The binder covers a surface made largely of β-strands on the sporulation protein YabP from Shimazuella, where hydrophobic side chains lie among accessible backbone groups and a few charged residues. The binder is a nanobody (VHH), numbered sequentially along its chain rather than by an antibody scheme. All structures and binding outcomes described here are computed predictions, not measurements.

Target sequence: MVQDSNKHHELILTNRNELEVSGVTGIESFDSEEFLLSTEYGYLGIRGQELHLKNLDLEQGIVSIRGQFLDISYLDVNHPRSDKTKSVLGRLFR

Starting nanobody: QVQLQESGGGLVQAGGSLRLSCAASGRGVSSLVMGWFRQAPGKEREFVAAISRDGAGTNYADSVKGRFTISRDNAKNTVYLQMNSLKPEDTAVYYCAAGPDLLAMGNGGYWGQGTQVTVSS

In the starting model, binder V33 and A50 rest against target F30, while N59 in CDR2 hydrogen-bonds to the backbone of target F30 and L53. In CDR3, D101, L102 and L103 gather around target I27. Framework residues F37, F47 and W111 together cover target L53, L56 and L58. Binder D62 and K65 hydrogen-bond to target H52, and D62 forms a salt bridge with target R66. Each variant is built on and compared with the best sequence so far, called the working design.

S52N, in CDR2, is predicted to be a probably neutral change. The serine only grazes target F30, whereas asparagine packs against it. The extra contact brings no evident benefit, so serine stays.

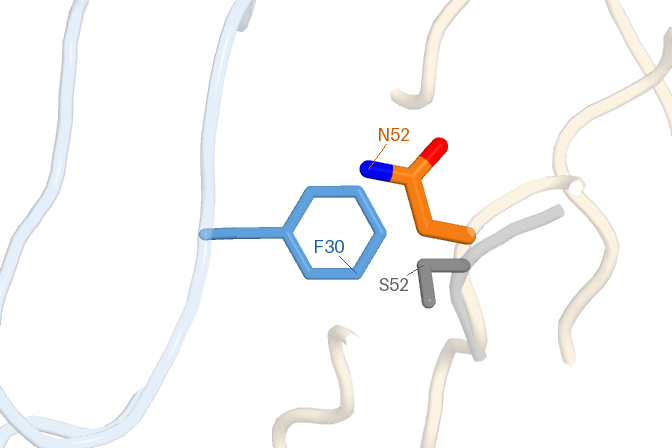
S52N is shown beside target F30, with the old side chain in gray, the new one in orange and the target in blue. The close-ups each come from a single predicted structure, whose polar contacts are dashed; the text goes by what most predictions agree on, which may be fewer bonds.

If S52Y/L102F is introduced, predicted binding is impaired. Binder L102 ordinarily lies against target I27 and L56, and S52 at the fringe of target F30. The variant cannot be placed reliably. Either new ring may be too bulky, but their effects cannot be separated.

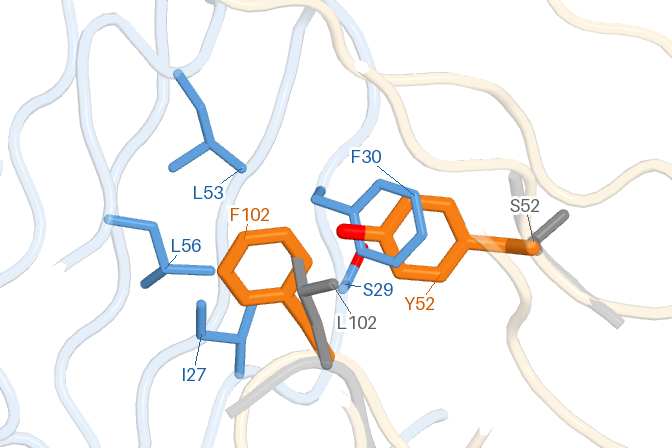
S52Y/L102F is overlaid on the working design near target I27, F30 and L56.

P100R/L103M, in CDR3, seems to enhance predicted affinity. Position 100 makes no lasting target contact as either proline or arginine. M103 keeps the leucine's contacts with target V24, T25, G26, I27, L58 and G61, and also reaches target L56. The flexible methionine may fit this patch more fully, although an effect of R100 on loop shape cannot be excluded. Both replacements enter the working design.

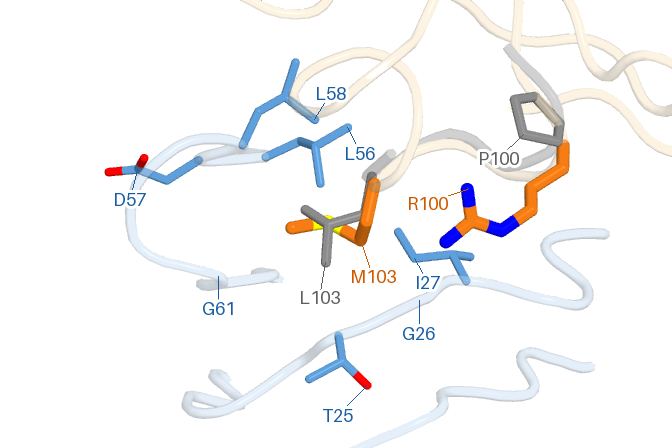
P100R/L103M is shown with target T25, I27, L56 and L58.

The modeled complex suggests that S52D leaves binding about the same. Like asparagine, aspartate turns a glancing contact with target F30 into packing. The site apparently tolerates a negative charge, but the working design is unchanged.

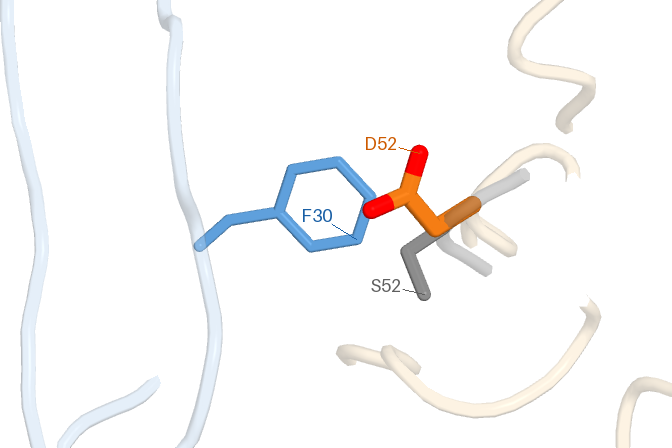
S52D is shown beside target F30.

I51W/L102M is predicted to give a far worse binder. I51 in CDR2 scarcely meets target F30, while binder L102 now contacts target I27, F30 and L56. No dependable arrangement emerges for the variant. Tryptophan might disturb CDR2, or methionine might fit less well than the branched leucine.

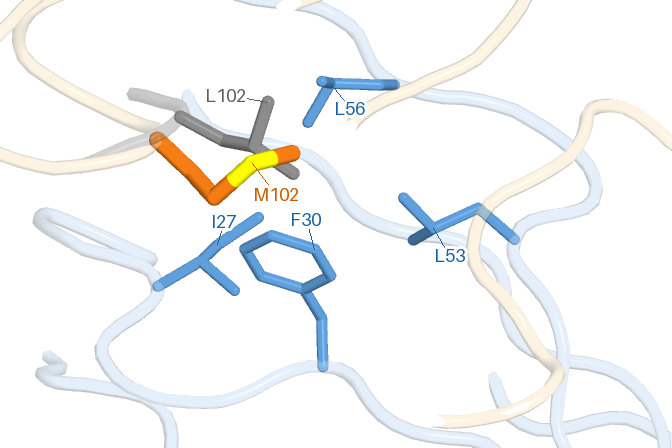
L102M is overlaid on the working design near target I27, F30 and L56.

With A50S/G57S, the computed verdict is a large impairment. Both CDR2 residues lie by target F30, A50 closely and G57 marginally, and the positions of the serines are uncertain. A hydroxyl may suit the aromatic surface poorly, or the loop may need the backbone freedom of glycine.

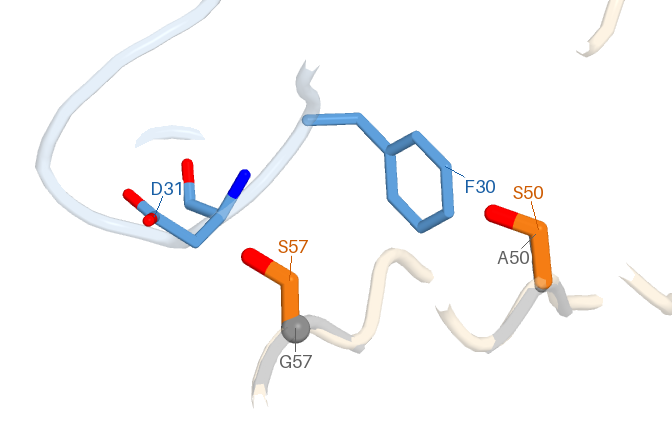
A50S/G57S is overlaid on the working design beside target F30 and D31.

T58S/G106S seems to diminish predicted affinity greatly. Binder T58 only brushes target F30 and D31, and G106 in CDR3 does the same with target L58. The variant has no trustworthy placement, and such light contacts do not explain so large a loss.

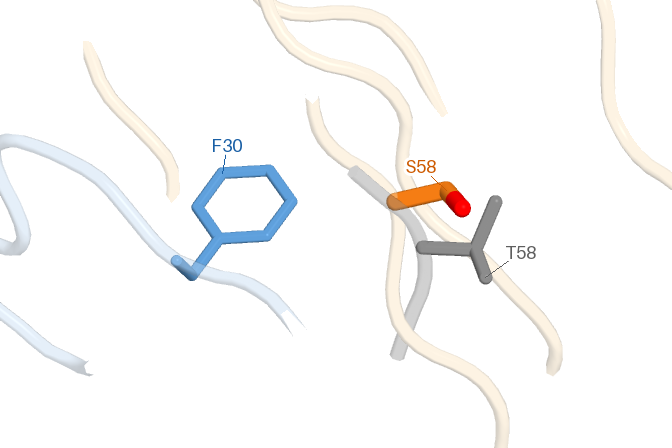
T58S is shown near target F30.

The model suggests that D101N does not appreciably change binding. The aspartate packs against target G26 and I27 and hydrogen-bonds to the I27 backbone, but sits near the like charge of target E28. Asparagine keeps these contacts and adds packing and a hydrogen bond with E28. Elsewhere, binder L102 gains a backbone hydrogen bond to target I27, while binder D62 loses its packing against target R66. Gains and losses may offset each other, and the replacement is not adopted.

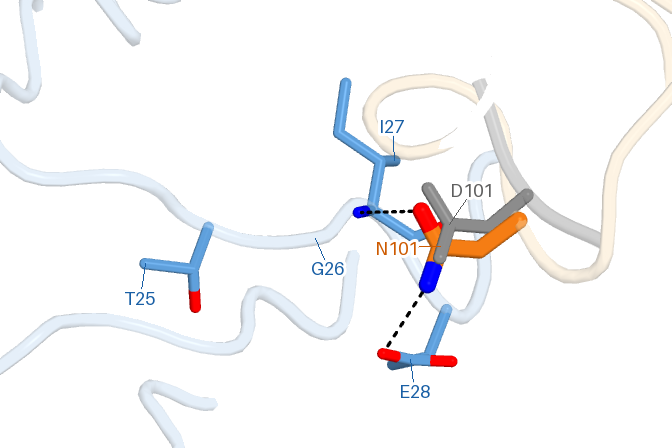
D101N is shown with target G26, I27 and E28.

N59G/D101Y is expected to make a much poorer binder. Glycine removes the side chain that bonds to the target backbone at F30 and L53 and rests on target H52 and L53. Tyrosine brings a large ring to the site beside target G26 and I27. The bound geometry is unresolved, and either replacement could be responsible.

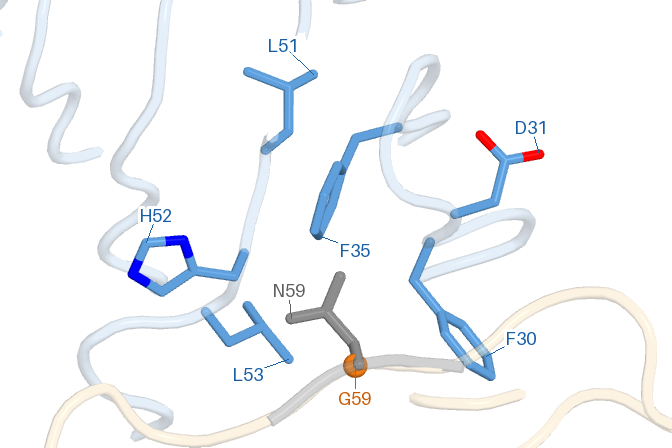
N59G is overlaid on the working design near target F30, H52 and L53.

If G57M/N59G is introduced, modeled binding suffers. The N59 side chain is again lost, and methionine replaces a glycine that hardly reaches target F30. Neither new residue is placed with confidence. The recurrence of N59G casts suspicion on it without isolating its effect.

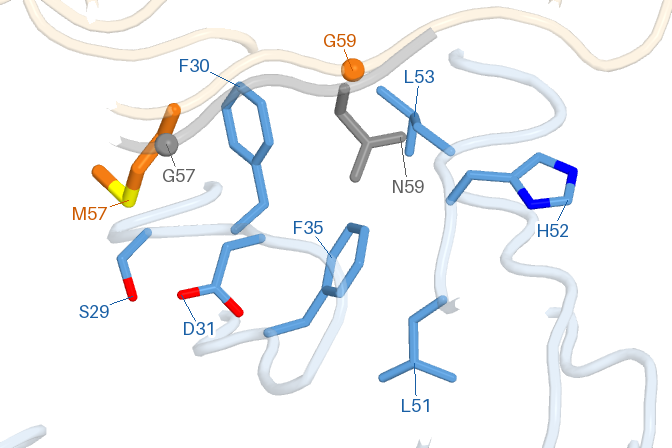
G57M/N59G is shown with target F30, D31, H52 and L53.

N59E appears to reduce computed affinity sharply. This single replacement shows that position 59 is sensitive in its own right. No reliable complex is obtained, but glutamate is longer than asparagine, charged and unable to donate a side-chain hydrogen bond, which plausibly suits it poorly to the backbone of target F30 and L53.

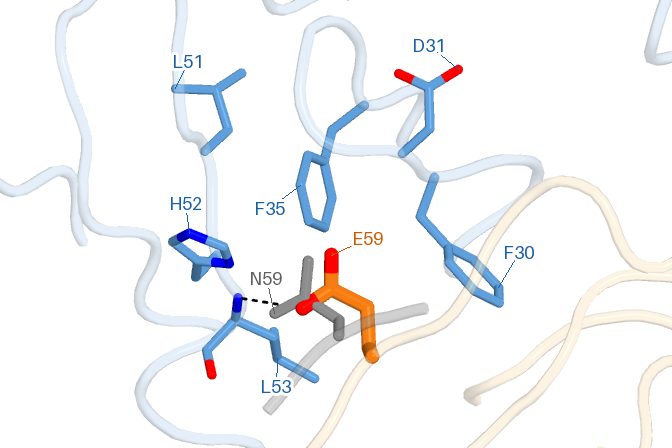
N59E is shown among target F30, F35, H52 and L53.

The prediction indicates that N59D/L102N greatly loosens binding. Aspartate keeps the size of N59 but exchanges its amide for a charge, while N102 puts a polar group where leucine meets target I27, F30 and L56. The variant finds no convincing fit, and both changes may contribute.

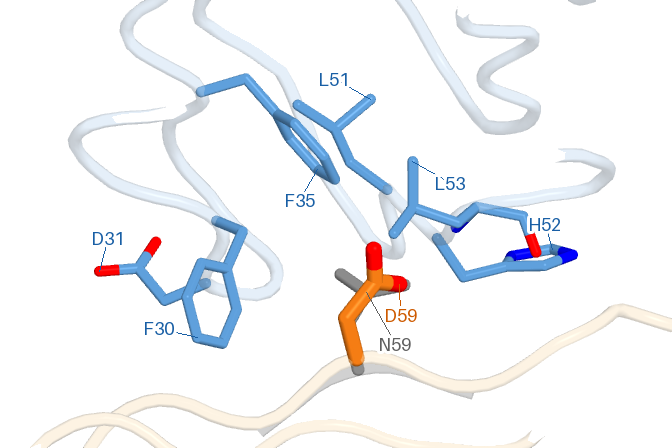
N59D is overlaid on the working design near target F30, H52 and L53.

A50Y/G106F probably makes a far weaker binder, according to the model. Aromatic rings replace the methyl group against target F30 and the glycine that skims target L58. Crowding is a reasonable inference, although neither ring can be located securely.

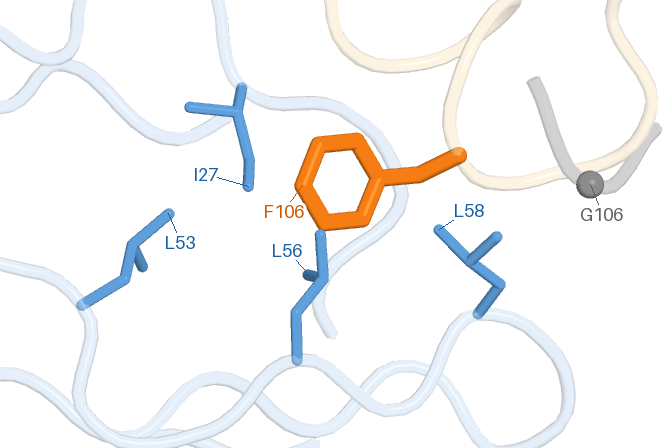
G106F is overlaid on the working design near target I27, L56 and L58.

If N59T is introduced, predicted binding improves greatly. Threonine keeps the hydrogen bond to the backbone of target L53 and packs against target F30 and L53. It gives up the bond to the F30 backbone and the contact with target H52, which also loses its hydrogen bond to binder K65. A compact side chain bearing both a hydroxyl and a methyl may suit this partly polar, partly hydrophobic site well enough to outweigh the lost bonds. T59 joins the working design.

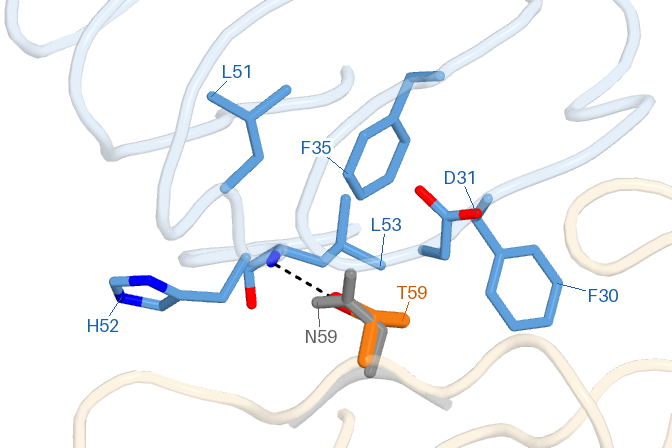
N59T is shown among target F30, F35, H52 and L53.

T59L/D101R seems to lower modeled affinity severely. Leucine lacks the hydroxyl that threonine can offer the backbone of target L53, and it needs more room. Arginine could in principle pair with target E28, but the model offers no credible geometry to support this, and the loss cannot be assigned to one replacement.

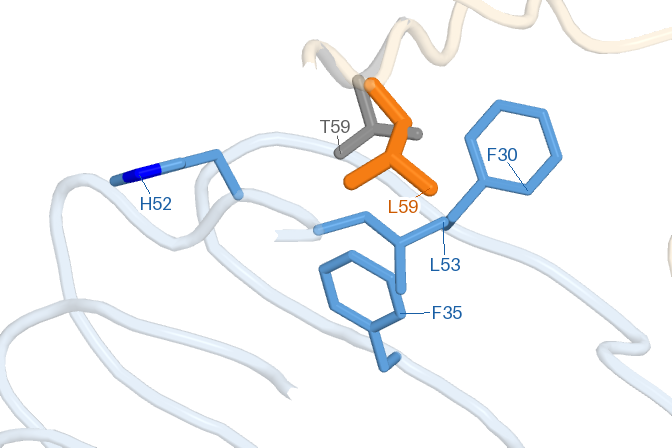
T59L is overlaid on the working design near target F30, F35 and L53.

Modeling suggests that L102E makes binding much looser. The leucine lies against target I27 and L56, and with glutamate the binder has no well-defined position. The likely cause is the exchange of hydrophobic packing for a charge that is costly to bury.

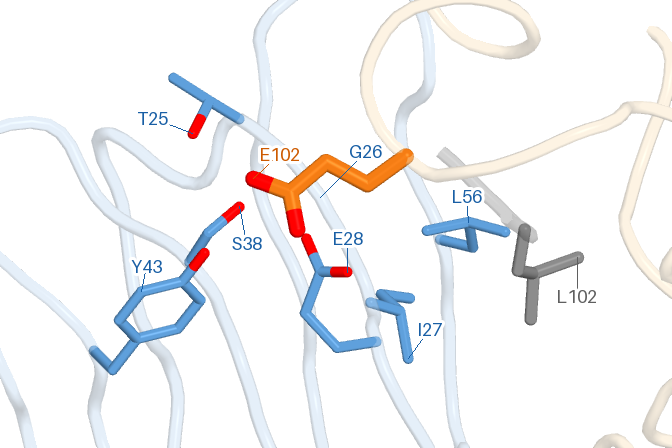
L102E is overlaid on the working design near target I27, E28 and L56.

D101F/L102Q is predicted to be a far worse binder. Phenylalanine removes a hydrogen-bonding side chain beside target I27, and glutamine presents a polar amide where leucine meets target I27 and L56. The new contacts are uncertain. The result agrees with a need for hydrophobic packing at 102, though F101 may share the blame.

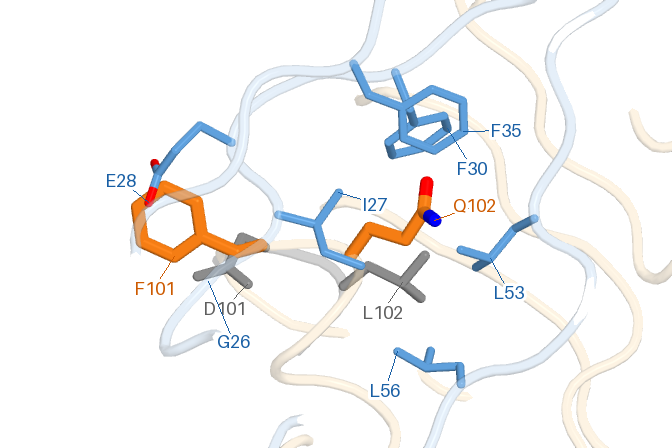
D101F/L102Q is overlaid on the working design near target I27, E28 and L56.

With S52D/D101N, the computed verdict is an improvement. D52 packs against target F30, which serine only grazes. N101 stays against target G26 and I27, gives up the bond to the I27 backbone, and replaces the like-charge approach to target E28 with packing and a hydrogen bond. Each replacement is neutral alone in the earlier design carrying N59, so small benefits may be adding up, or T59 may alter their setting. Both are carried forward.

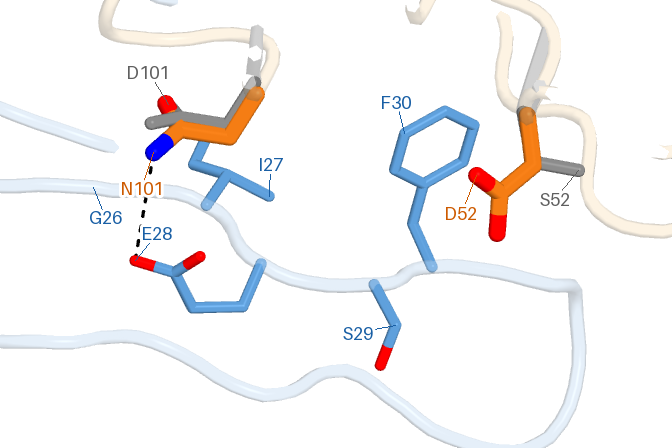
S52D/D101N is shown with target G26, I27, E28 and F30.

D52T/N101Y seems to diminish predicted affinity greatly. Threonine still lies against target F30. Tyrosine touches target E28 but loses the hydrogen bond to it, along with the packing on target G26 and I27. A new backbone hydrogen bond between binder A61 and target L53 does not compensate. The contacts point toward position 101, although D52T is not tested alone, and neither replacement is kept.

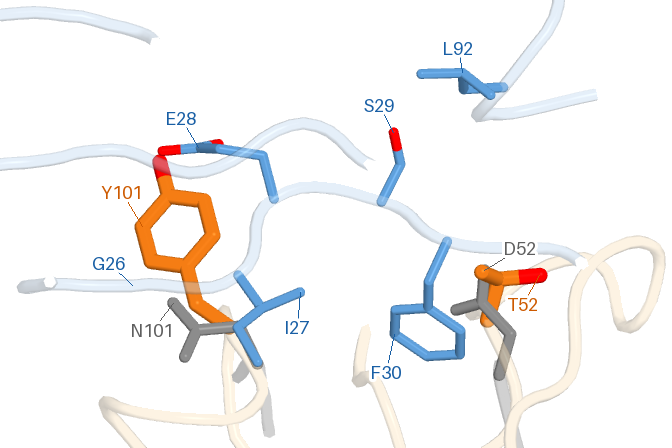
D52T/N101Y is shown with target G26, I27, E28 and F30.

The best design overall carries S52D/N59T/P100R/D101N/L103M. It is predicted to bind far better than the starting nanobody, and its interface is modeled with moderate confidence.

Final sequence: QVQLQESGGGLVQAGGSLRLSCAASGRGVSSLVMGWFRQAPGKEREFVAAIDRDGAGTTYADSVKGRFTISRDNAKNTVYLQMNSLKPEDTAVYYCAAGRNLMAMGNGGYWGQGTQVTVSS

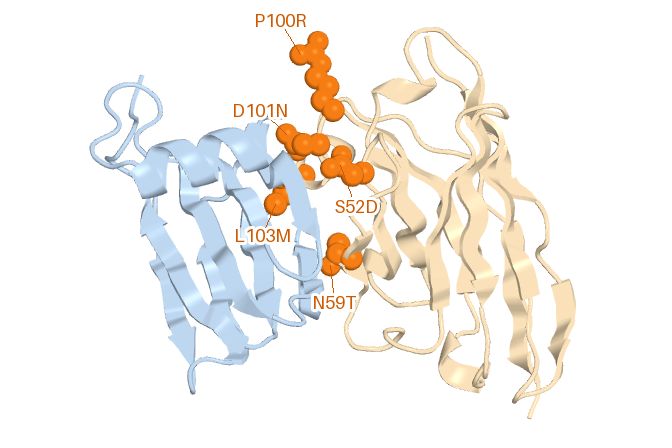
The final complex is shown with the target in pale blue, the binder in pale orange and the side chains that differ from the start as orange spheres.

The predictions favor a binder that covers the hydrophobic side chains of YabP and places compact polar groups at their margins. In CDR3, this means leucine at 102, against target I27, F30 and L56, and a nonpolar chain at 103, where methionine is favored in company with R100. Framework F37, F47 and W111 extend the cover over target L53, L56 and L58, and binder D62 pairs with target H52 and R66, although none of these framework positions is varied.

The clearest single gain is threonine at binder position 59, which packs against target F30, F35 and L53 while bonding to the L53 backbone. With it in place, the predictions favor asparagine at 101, hydrogen-bonded to target E28, together with aspartate at 52, which joins binder V33 and A50 around target F30.

The firmest choices to avoid are glutamate at binder positions 59 and 102, each strongly disfavored alone. Paired replacements argue less directly against glycine, aspartate or leucine at 59, large side chains at 101, other substitutes for L102, and tyrosine or threonine at 52. They also support leaving binder A50, I51, G57, T58 and G106 as they are, since little contact with the target is no assurance that a position is free to change.